The starting design is a nanobody that sits against a largely helical surface of a tetratricopeptide repeat protein from an unclassified Bosea, possibly just one domain of that protein.

Target sequence: MTVGLLALGAAAASLPETLRASPFAALSPRLMMKEPFREEALRDFADRADTFQADRWCSVAALQGAALLRAVSAERALSAGAADADAGLEALKRSASSLLGCSPTLGFAWFALYWVEVNRFGPTERALSYLEMSYSTAPREAWTALMRNEAATRVLALVSSQVRAEILEEWRDLLKAGLFDHASRVLARADAARRETLVAALTGLDPDTLKWFPSYLGRVGLELELPGIRDDPSAERDRARRFR

Starting nanobody: QVQLVETGGGLVQAGGSLRLSCAASGRTISIYPLAWFRQAPGTEREFVALINLVDVTHYADSVKGRFVISRDNDKNMAYLQMNSLKSEDTAIYYCGAFRRFRGPNIESPENIDYWGQGTQVTVSS

A model of the two together, with the target as the first chain:
Amino acid sequence: MTVGLLALGAAAASLPETLRASPFAALSPRLMMKEPFREEALRDFADRADTFQADRWCSVAALQGAALLRAVSAERALSAGAADADAGLEALKRSASSLLGCSPTLGFAWFALYWVEVNRFGPTERALSYLEMSYSTAPREAWTALMRNEAATRVLALVSSQVRAEILEEWRDLLKAGLFDHASRVLARADAARRETLVAALTGLDPDTLKWFPSYLGRVGLELELPGIRDDPSAERDRARRFR
Amino acid sequence: QVQLVETGGGLVQAGGSLRLSCAASGRTISIYPLAWFRQAPGTEREFVALINLVDVTHYADSVKGRFVISRDNDKNMAYLQMNSLKSEDTAIYYCGAFRRFRGPNIESPENIDYWGQGTQVTVSS
Repeated sequence: MTVGLLALGAAAASLPETLRASPFAALSPRLMMKEPFREEALRDFADRADTFQADRWCSVAALQGAALLRAVSAERALSAGAADADAGLEALKRSASSLLGCSPTLGFAWFALYWVEVNRFGPTERALSYLEMSYSTAPREAWTALMRNEAATRVLALVSSQVRAEILEEWRDLLKAGLFDHASRVLARADAARRETLVAALTGLDPDTLKWFPSYLGRVGLELELPGIRDDPSAERDRARRFR
Repeated sequence: QVQLVETGGGLVQAGGSLRLSCAASGRTISIYPLAWFRQAPGTEREFVALINLVDVTHYADSVKGRFVISRDNDKNMAYLQMNSLKSEDTAIYYCGAFRRFRGPNIESPENIDYWGQGTQVTVSS
């Protein structure tokens, strides 16, 4: 009966747009988004999951589910300006710390700590240390990558050259996996300098890998020259239609 | 770059206690996970304890329940409280700091970026 947490990977692309702004909301359990639930039920599930560790042996799946639920709740509280938003951040911090007690190298838990720190204090040196831990422990985990990449690209100028390279390799991996909807939103939200850096990072990818990306960029109003992509008459018409 | 210096080693009777200190300089330890390792003659460095950035601890099975790792970020110090010492605990103890794990084994000495010079602990029977 722990199916929901392990099945979360396929659900991320089907989530409502209001949840795409949060790294945790993109990975919210499909059951919770498809089945209406109240804030009280969300908190109750998270609290029940936390008691597994207090009462007995570690359950990483249950603790990860509790942390995801608390991340969704905290993001909604922050967006709404709710008075209890800081309590939600603290609850998430406790959930992530419990995860690390069971699984010291769980990259999701390190990213959750980063997200809490950034929302409380900004991209402090402590926050960036959490982000570095997340990349060192889970460089190849698809769920962690999808969740953290947009947030991580926002701090490219602040991280070490090694972490910068890891963020950019993750970015390339998402493009290789065909996640163009995610990638086009990241580029649409980026300033010009970050956009240029992210586009340049695609140098050397197989052109067939990127062949559909211009269409997605056109949907968000972007016309960008991509490395190794020949002009396609269809893509040219799409680019000619934007911003005139 | 952080520099680490261990103190507090010495000779102690079996069943006794010692507290090792690790003084850091150059950078604050608040941004490093910290670990203790030990090495007996003719052996490889053995993991003893780890304290992470949020003070979650992990111990080798051989010391669990007897040793306590801690730190004081304000004093830039790490500690290893060693209780119920056994002759098998005789070793040079090293303090280590690191920025990232280098693989799935959290107990690997290859994770450590900065080592102290070590302090000798000798437990007599």

The nanobody's CDR1 loop lies by target Glu125 and Arg126. CDR2 lays hydrophobic side chains against target Trp110, Leu113 and Tyr130, while CDR3 covers target Met133 and brings arginines to target Glu132 and Glu166. Residues are numbered sequentially along each chain, not by an antibody scheme.

All structures and effects here come from a prediction model, and real binding may differ. Each mutant is built from the incumbent, the best design so far, and compared with it.

## Mutant 1: positions 30 and 31

Q: What does p.Ser30Arg/p.Ile31Leu do in CDR1?

A: It brings a large predicted loss. In the incumbent, Ser30 makes a backbone hydrogen bond to target Arg126, and Ile31 rests against target Glu125. The mutant has no reliable placement. An arginine beside Arg126 could be repelled, and leucine branches differently from isoleucine, but their effects cannot be separated.

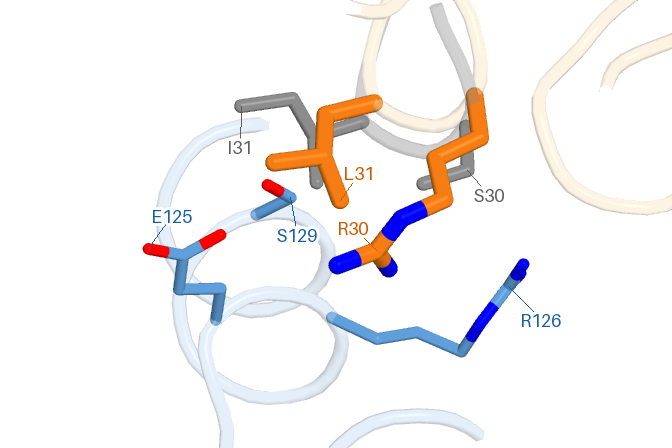
The p.Ser30Arg/p.Ile31Leu site, with old side chains in gray, new ones in orange, and target Glu125, Arg126 and Ser129 in blue. Only one of the repeated predictions is pictured each time, with dashes for its possible hydrogen bonds; only those that persist from model to model count as bonds in the text.

## Mutant 2: position 33

Q: How does p.Pro33Thr, also in CDR1, fare?

A: The predicted loss is large. Pro33 lies against target Met133, and with threonine the model cannot settle on a binding arrangement. A branched side chain carrying a hydroxyl may fit poorly beside the nonpolar methionine.

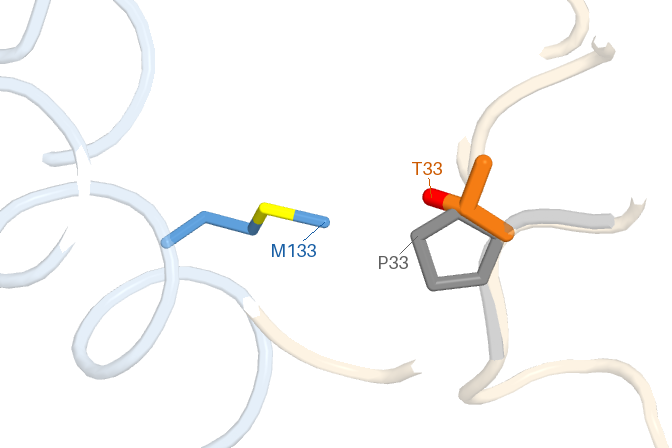
The p.Pro33Thr edit beside target Met133.

## Mutant 3: positions 30 and 31

Q: What follows from p.Ser30Asp/p.Ile31Thr?

A: A large predicted loss follows, with no dependable pose. Aspartate might complement target Arg126, which Ser30 contacts, but it also brings negative charge near target Glu125. Threonine offers that glutamate less nonpolar surface than Ile31 does. Either could be responsible.

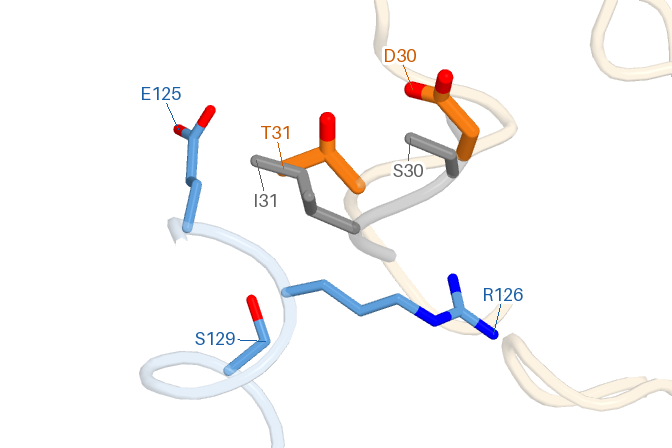
The p.Ser30Asp/p.Ile31Thr mutant laid onto the incumbent's pose, near target Glu125, Arg126 and Ser129.

## Mutant 4: positions 31 and 33

Q: Where does p.Ile31His/p.Pro33Val leave the design?

A: It falls far behind, a large predicted loss. Ile31 and Pro33 normally touch target Glu125 and Met133 respectively, and the mutant cannot be placed with confidence. Valine branches next to the backbone, as threonine does, so shape may matter at 33, although the histidine ring at 31 is an equally possible cause.

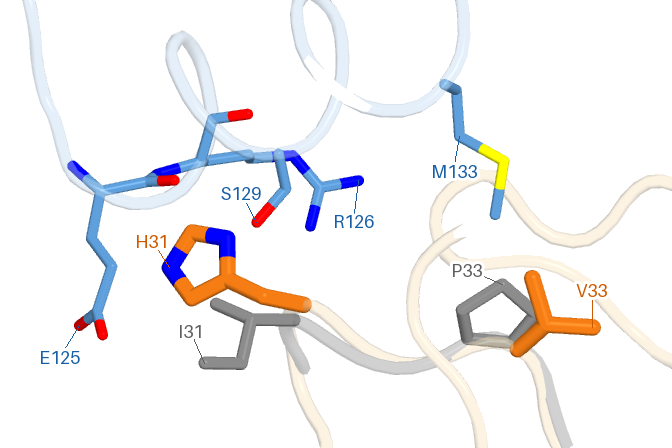
The p.Ile31His/p.Pro33Val mutant overlaid on the incumbent's pose, with target Glu125, Arg126, Ser129 and Met133.

## Mutant 5: position 53

Q: What happens with p.Leu53Glu in CDR2?

A: The model predicts a large loss. Leu53 nestles among target Trp110, Ser129 and Tyr130 and forms a backbone hydrogen bond with target Arg126. Glutamate leaves the pose uncertain, probably because burying a charge among aromatic rings costs more than the nearby arginine can repay.

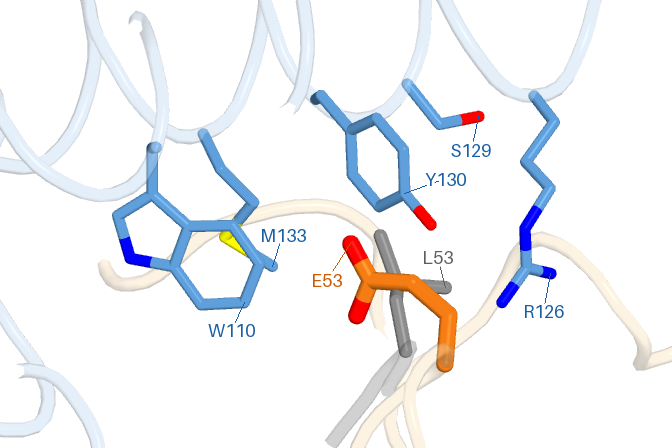
The p.Leu53Glu mutant laid onto the incumbent's pose, among target Trp110, Arg126, Ser129, Tyr130 and Met133.

## Mutant 6: position 110

Q: What is the effect of p.Glu110Asp in CDR3?

A: The prediction is essentially unchanged, and the incumbent stays. Neither acid makes a lasting contact with the target, so shortening the side chain while keeping its charge appears to matter little.

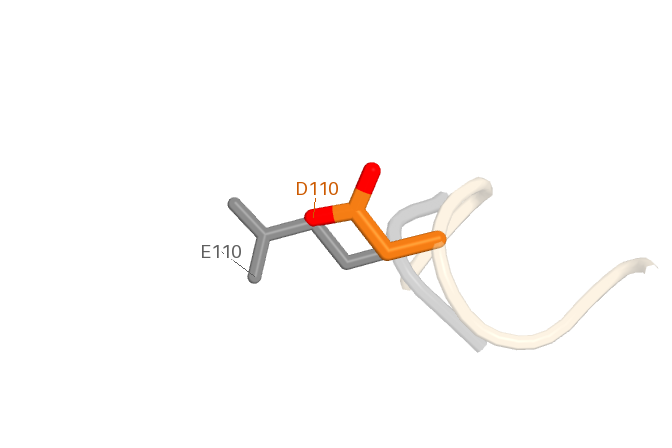
The p.Glu110Asp edit, with no target residue close enough to draw.

## Mutant 7: positions 52 and 100

Q: How does p.Asn52Val/p.Arg100His, spanning CDR2 and CDR3, compare?

A: It shows a large predicted loss and no trustworthy pose. In the incumbent, Asn52 touches target Trp110. Arg100 lies along target Glu132, Ser136 and Gln162 and forms salt bridges with Glu132 and Glu166. Histidine, shorter and mostly neutral, is unlikely to replace those bridges, though valine may contribute too.

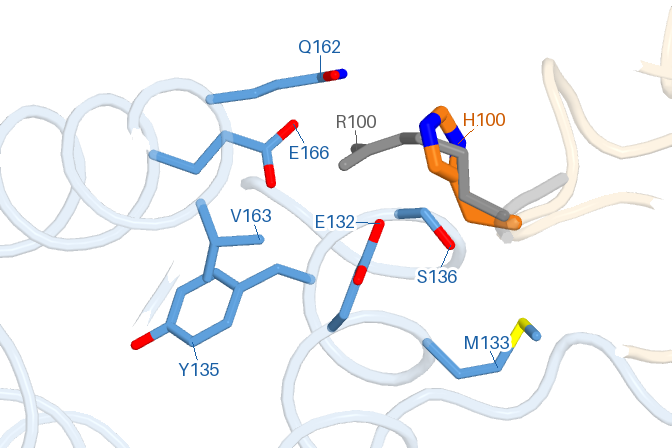
The p.Arg100His edit, with target residues including Glu132, Ser136, Gln162 and Glu166.

## Mutant 8: positions 30 and 99

Q: What comes of p.Ser30Thr/p.Arg99Lys?

A: The result is a clear predicted loss. Thr30 preserves the backbone hydrogen bond to target Arg126, but Lys99 only grazes target Glu132 and Met133, where Arg99 forms a salt bridge with Glu132. Binder Ile31 gains a backbone hydrogen bond to target Ser129, and binder His58 meets target Pro104. However, binder Arg71 comes close to the like-charged Arg126. That repulsion or the missing bridge may explain the loss.

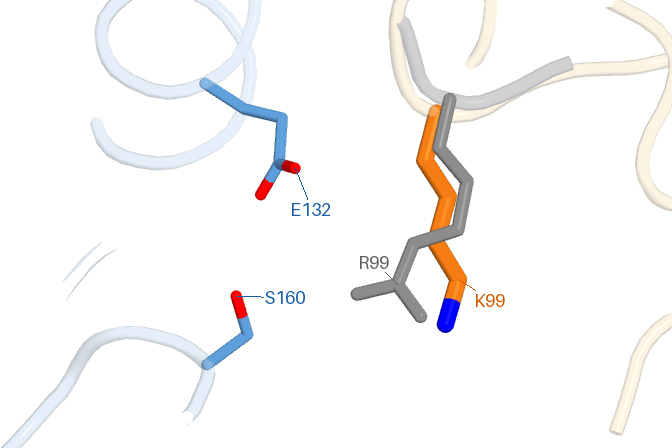
The p.Arg99Lys edit, with target Glu132 and Ser160.

## Mutant 9: positions 33 and 52

Q: What does p.Pro33Ala/p.Asn52Phe do?

A: It brings a large predicted gain, and both edits enter the new incumbent. Ala33 only brushes target Met133, which proline lies against, while Phe52 keeps asparagine's contact with target Trp110 and extends to target Pro104. Binder Ile31 adds a backbone hydrogen bond to target Ser129.

Some contacts disappear: binder Leu53 leaves Trp110, Arg99 loses its bridge to target Glu132, and Phe101 leaves target Thr105. A hydrophobic group plausibly suits the tryptophan and proline better than an amide, and alanine may make room, but neither edit is tested alone.

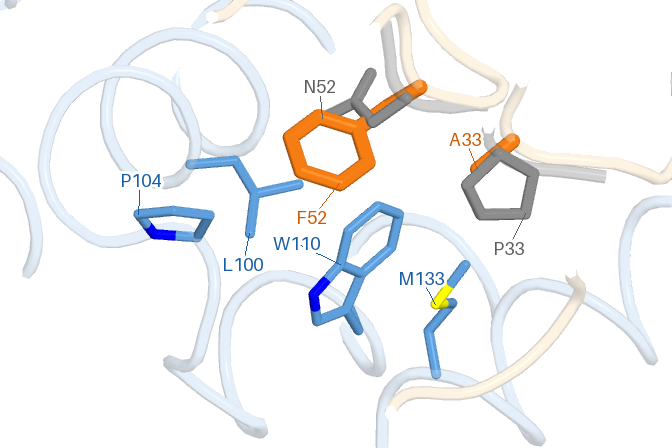
The p.Pro33Ala/p.Asn52Phe edits, with target Leu100, Pro104, Trp110 and Met133.

## Mutant 10: position 27

Q: How does p.Arg27Ile in CDR1 turn out?

A: It is about level in the prediction and is not kept. Arg27 forms a salt bridge with target Glu125, whereas isoleucine finds no consistent partner. The bridge seems dispensable, perhaps because water competes for exposed charges.

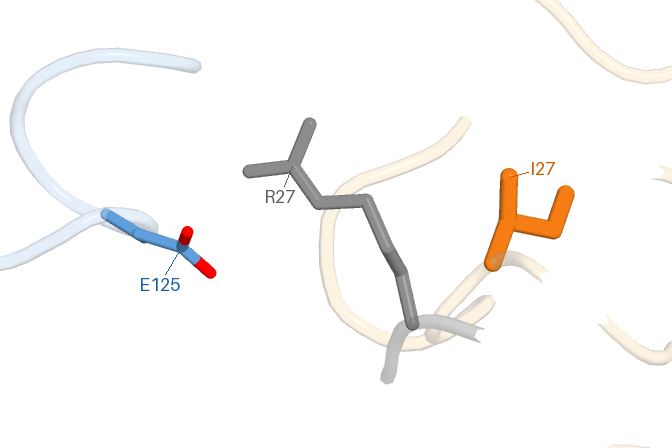
The p.Arg27Ile edit near target Glu125.

## Mutant 11: position 100

Q: What happens with p.Arg100Tyr?

A: A large loss is predicted. Arg100 pairs with target Glu132 and Glu166 while lying against Ser136 and Gln162, and with tyrosine no convincing pose emerges. This edit stands alone, so it shows that arginine matters here, presumably for its charge and flexible reach.

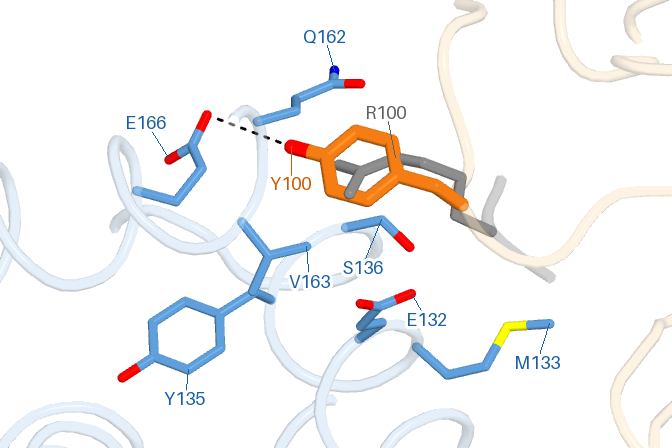
The p.Arg100Tyr edit, with target residues including Glu132, Ser136, Gln162 and Glu166.

## Mutant 12: position 52

Q: What is the effect of p.Phe52Leu?

A: It gives a clear predicted gain and becomes the incumbent. Leu52 gives up phenylalanine's contact with target Pro104 but stays against target Trp110, and binder Leu53 regains its own contact with that tryptophan. The smaller hydrophobic side chain may let the neighbouring leucines settle around the ring together.

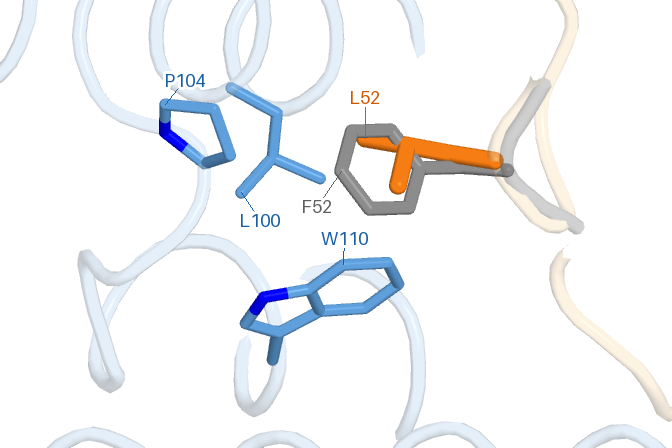
The p.Phe52Leu edit, with target Leu100, Pro104 and Trp110.

## Mutant 13: positions 31 and 100

Q: How does p.Ile31His/p.Arg100Asn fare?

A: The predicted loss is large, and the placement becomes uncertain. Ile31 touches target Glu125 and makes a backbone hydrogen bond to Ser129, an arrangement histidine could disturb. Short, neutral asparagine cannot reproduce the salt bridges from Arg100 to target Glu132 and Glu166. Both edits are suspects.

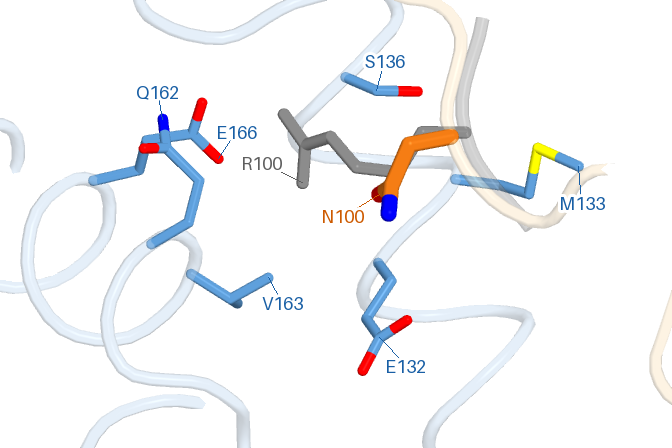
The p.Arg100Asn edit, with target residues including Glu132, Ser136, Gln162 and Glu166.

## Mutant 14: positions 31 and 52

Q: What follows from p.Ile31Lys/p.Leu52Phe?

A: This gives a large predicted loss, without a reliable pose. Phenylalanine replaces the leucine against target Trp110, yet mutant 9 binds in the model with that same Phe52 and differs only at 31. Lysine is therefore the likely main cause. Despite its charge, it apparently cannot replace isoleucine's fit by target Glu125 and Ser129, and target Arg126 may repel it.

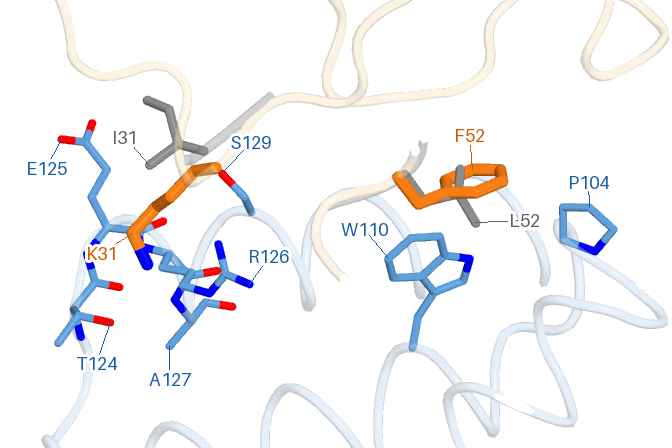
The p.Ile31Lys/p.Leu52Phe mutant overlaid on the incumbent's pose, with target residues including Pro104, Trp110, Glu125, Arg126 and Ser129.

## Mutant 15: positions 100 and 106

Q: How does p.Arg100Tyr/p.Ile106Leu compare?

A: The model predicts a large loss. Tyr100 lies against target Ser136, Gln162 and Val163 and hydrogen-bonds to Gln162 and Glu166, but arginine's salt bridges are gone. Leu106 touches target Pro104 just as isoleucine does. Binder Arg99 regains its bridge to target Glu132, and binder Val56 shifts from target Ser97 to Leu100 and Gly101. Together with mutant 11, this suggests that neutral hydrogen bonds are a poor substitute for charge at 100.

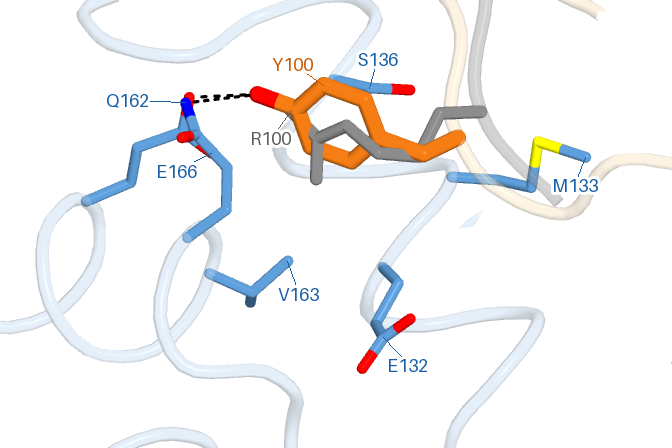
The p.Arg100Tyr edit, with target Glu132, Met133, Ser136, Gln162, Val163 and Glu166.

## Mutant 16: positions 52 and 100

Q: What does p.Leu52Ile/p.Arg100Leu do?

A: A large predicted loss results, with no settled pose. Isoleucine changes the branching of the side chain facing target Trp110, while leucine at 100 offers no charge to target Glu132 and Glu166. Losing arginine is the likelier cause, though the edits are not separated.

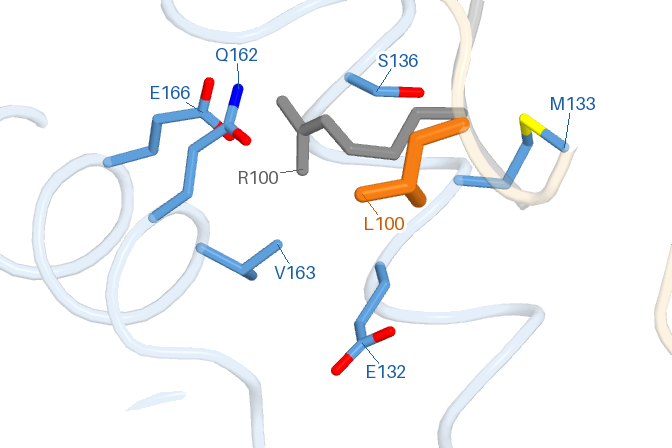
The p.Arg100Leu edit, with target residues including Glu132, Ser136, Gln162 and Glu166.

## What this target wants

The best design is mutant 12, carrying p.Pro33Ala/p.Asn52Leu relative to the start. It shows a large predicted gain overall and a confidently modelled interface.

Final nanobody: QVQLVETGGGLVQAGGSLRLSCAASGRTISIYALAWFRQAPGTEREFVALILLVDVTHYADSVKGRFVISRDNDKNMAYLQMNSLKSEDTAIYYCGAFRRFRGPNIESPENIDYWGQGTQVTVSS

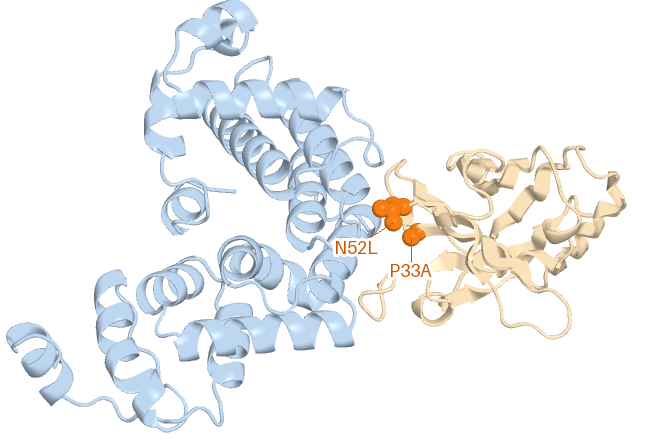
The whole final complex, with the target pale blue, the binder pale orange and the side chains that differ from the start as orange spheres.

The predictions favor a hydrophobic CDR2. Binder Leu52 and Leu53 meet target Trp110, and Val54 lies against target Leu113 and Tyr130. Leucine does better than phenylalanine at 52, and a negative charge at 53 is best avoided.

In CDR3 they favor Arg100, reaching target Glu132 and Glu166, since every mutant that replaces it suffers a large predicted loss. Binder Phe98 and Phe101 cover target Met133, and Ile106 and CDR2's His58 touch target Pro104, though none of these is tested alone. Binder Arg99 ends up hydrogen-bonded to target Ser129.

In CDR1 they favor keeping Ser30 and Ile31 by target Glu125, Arg126 and Ser129, and avoiding lysine at 31. Small Ala33 works alongside a hydrophobic residue at 52, whereas mutants with threonine or valine at 33 fare poorly. Binder positions 27 and 110 tolerate the edits tried, a reminder that salt bridges differ in value: the model barely misses Arg27's, but appears to depend on those of Arg100.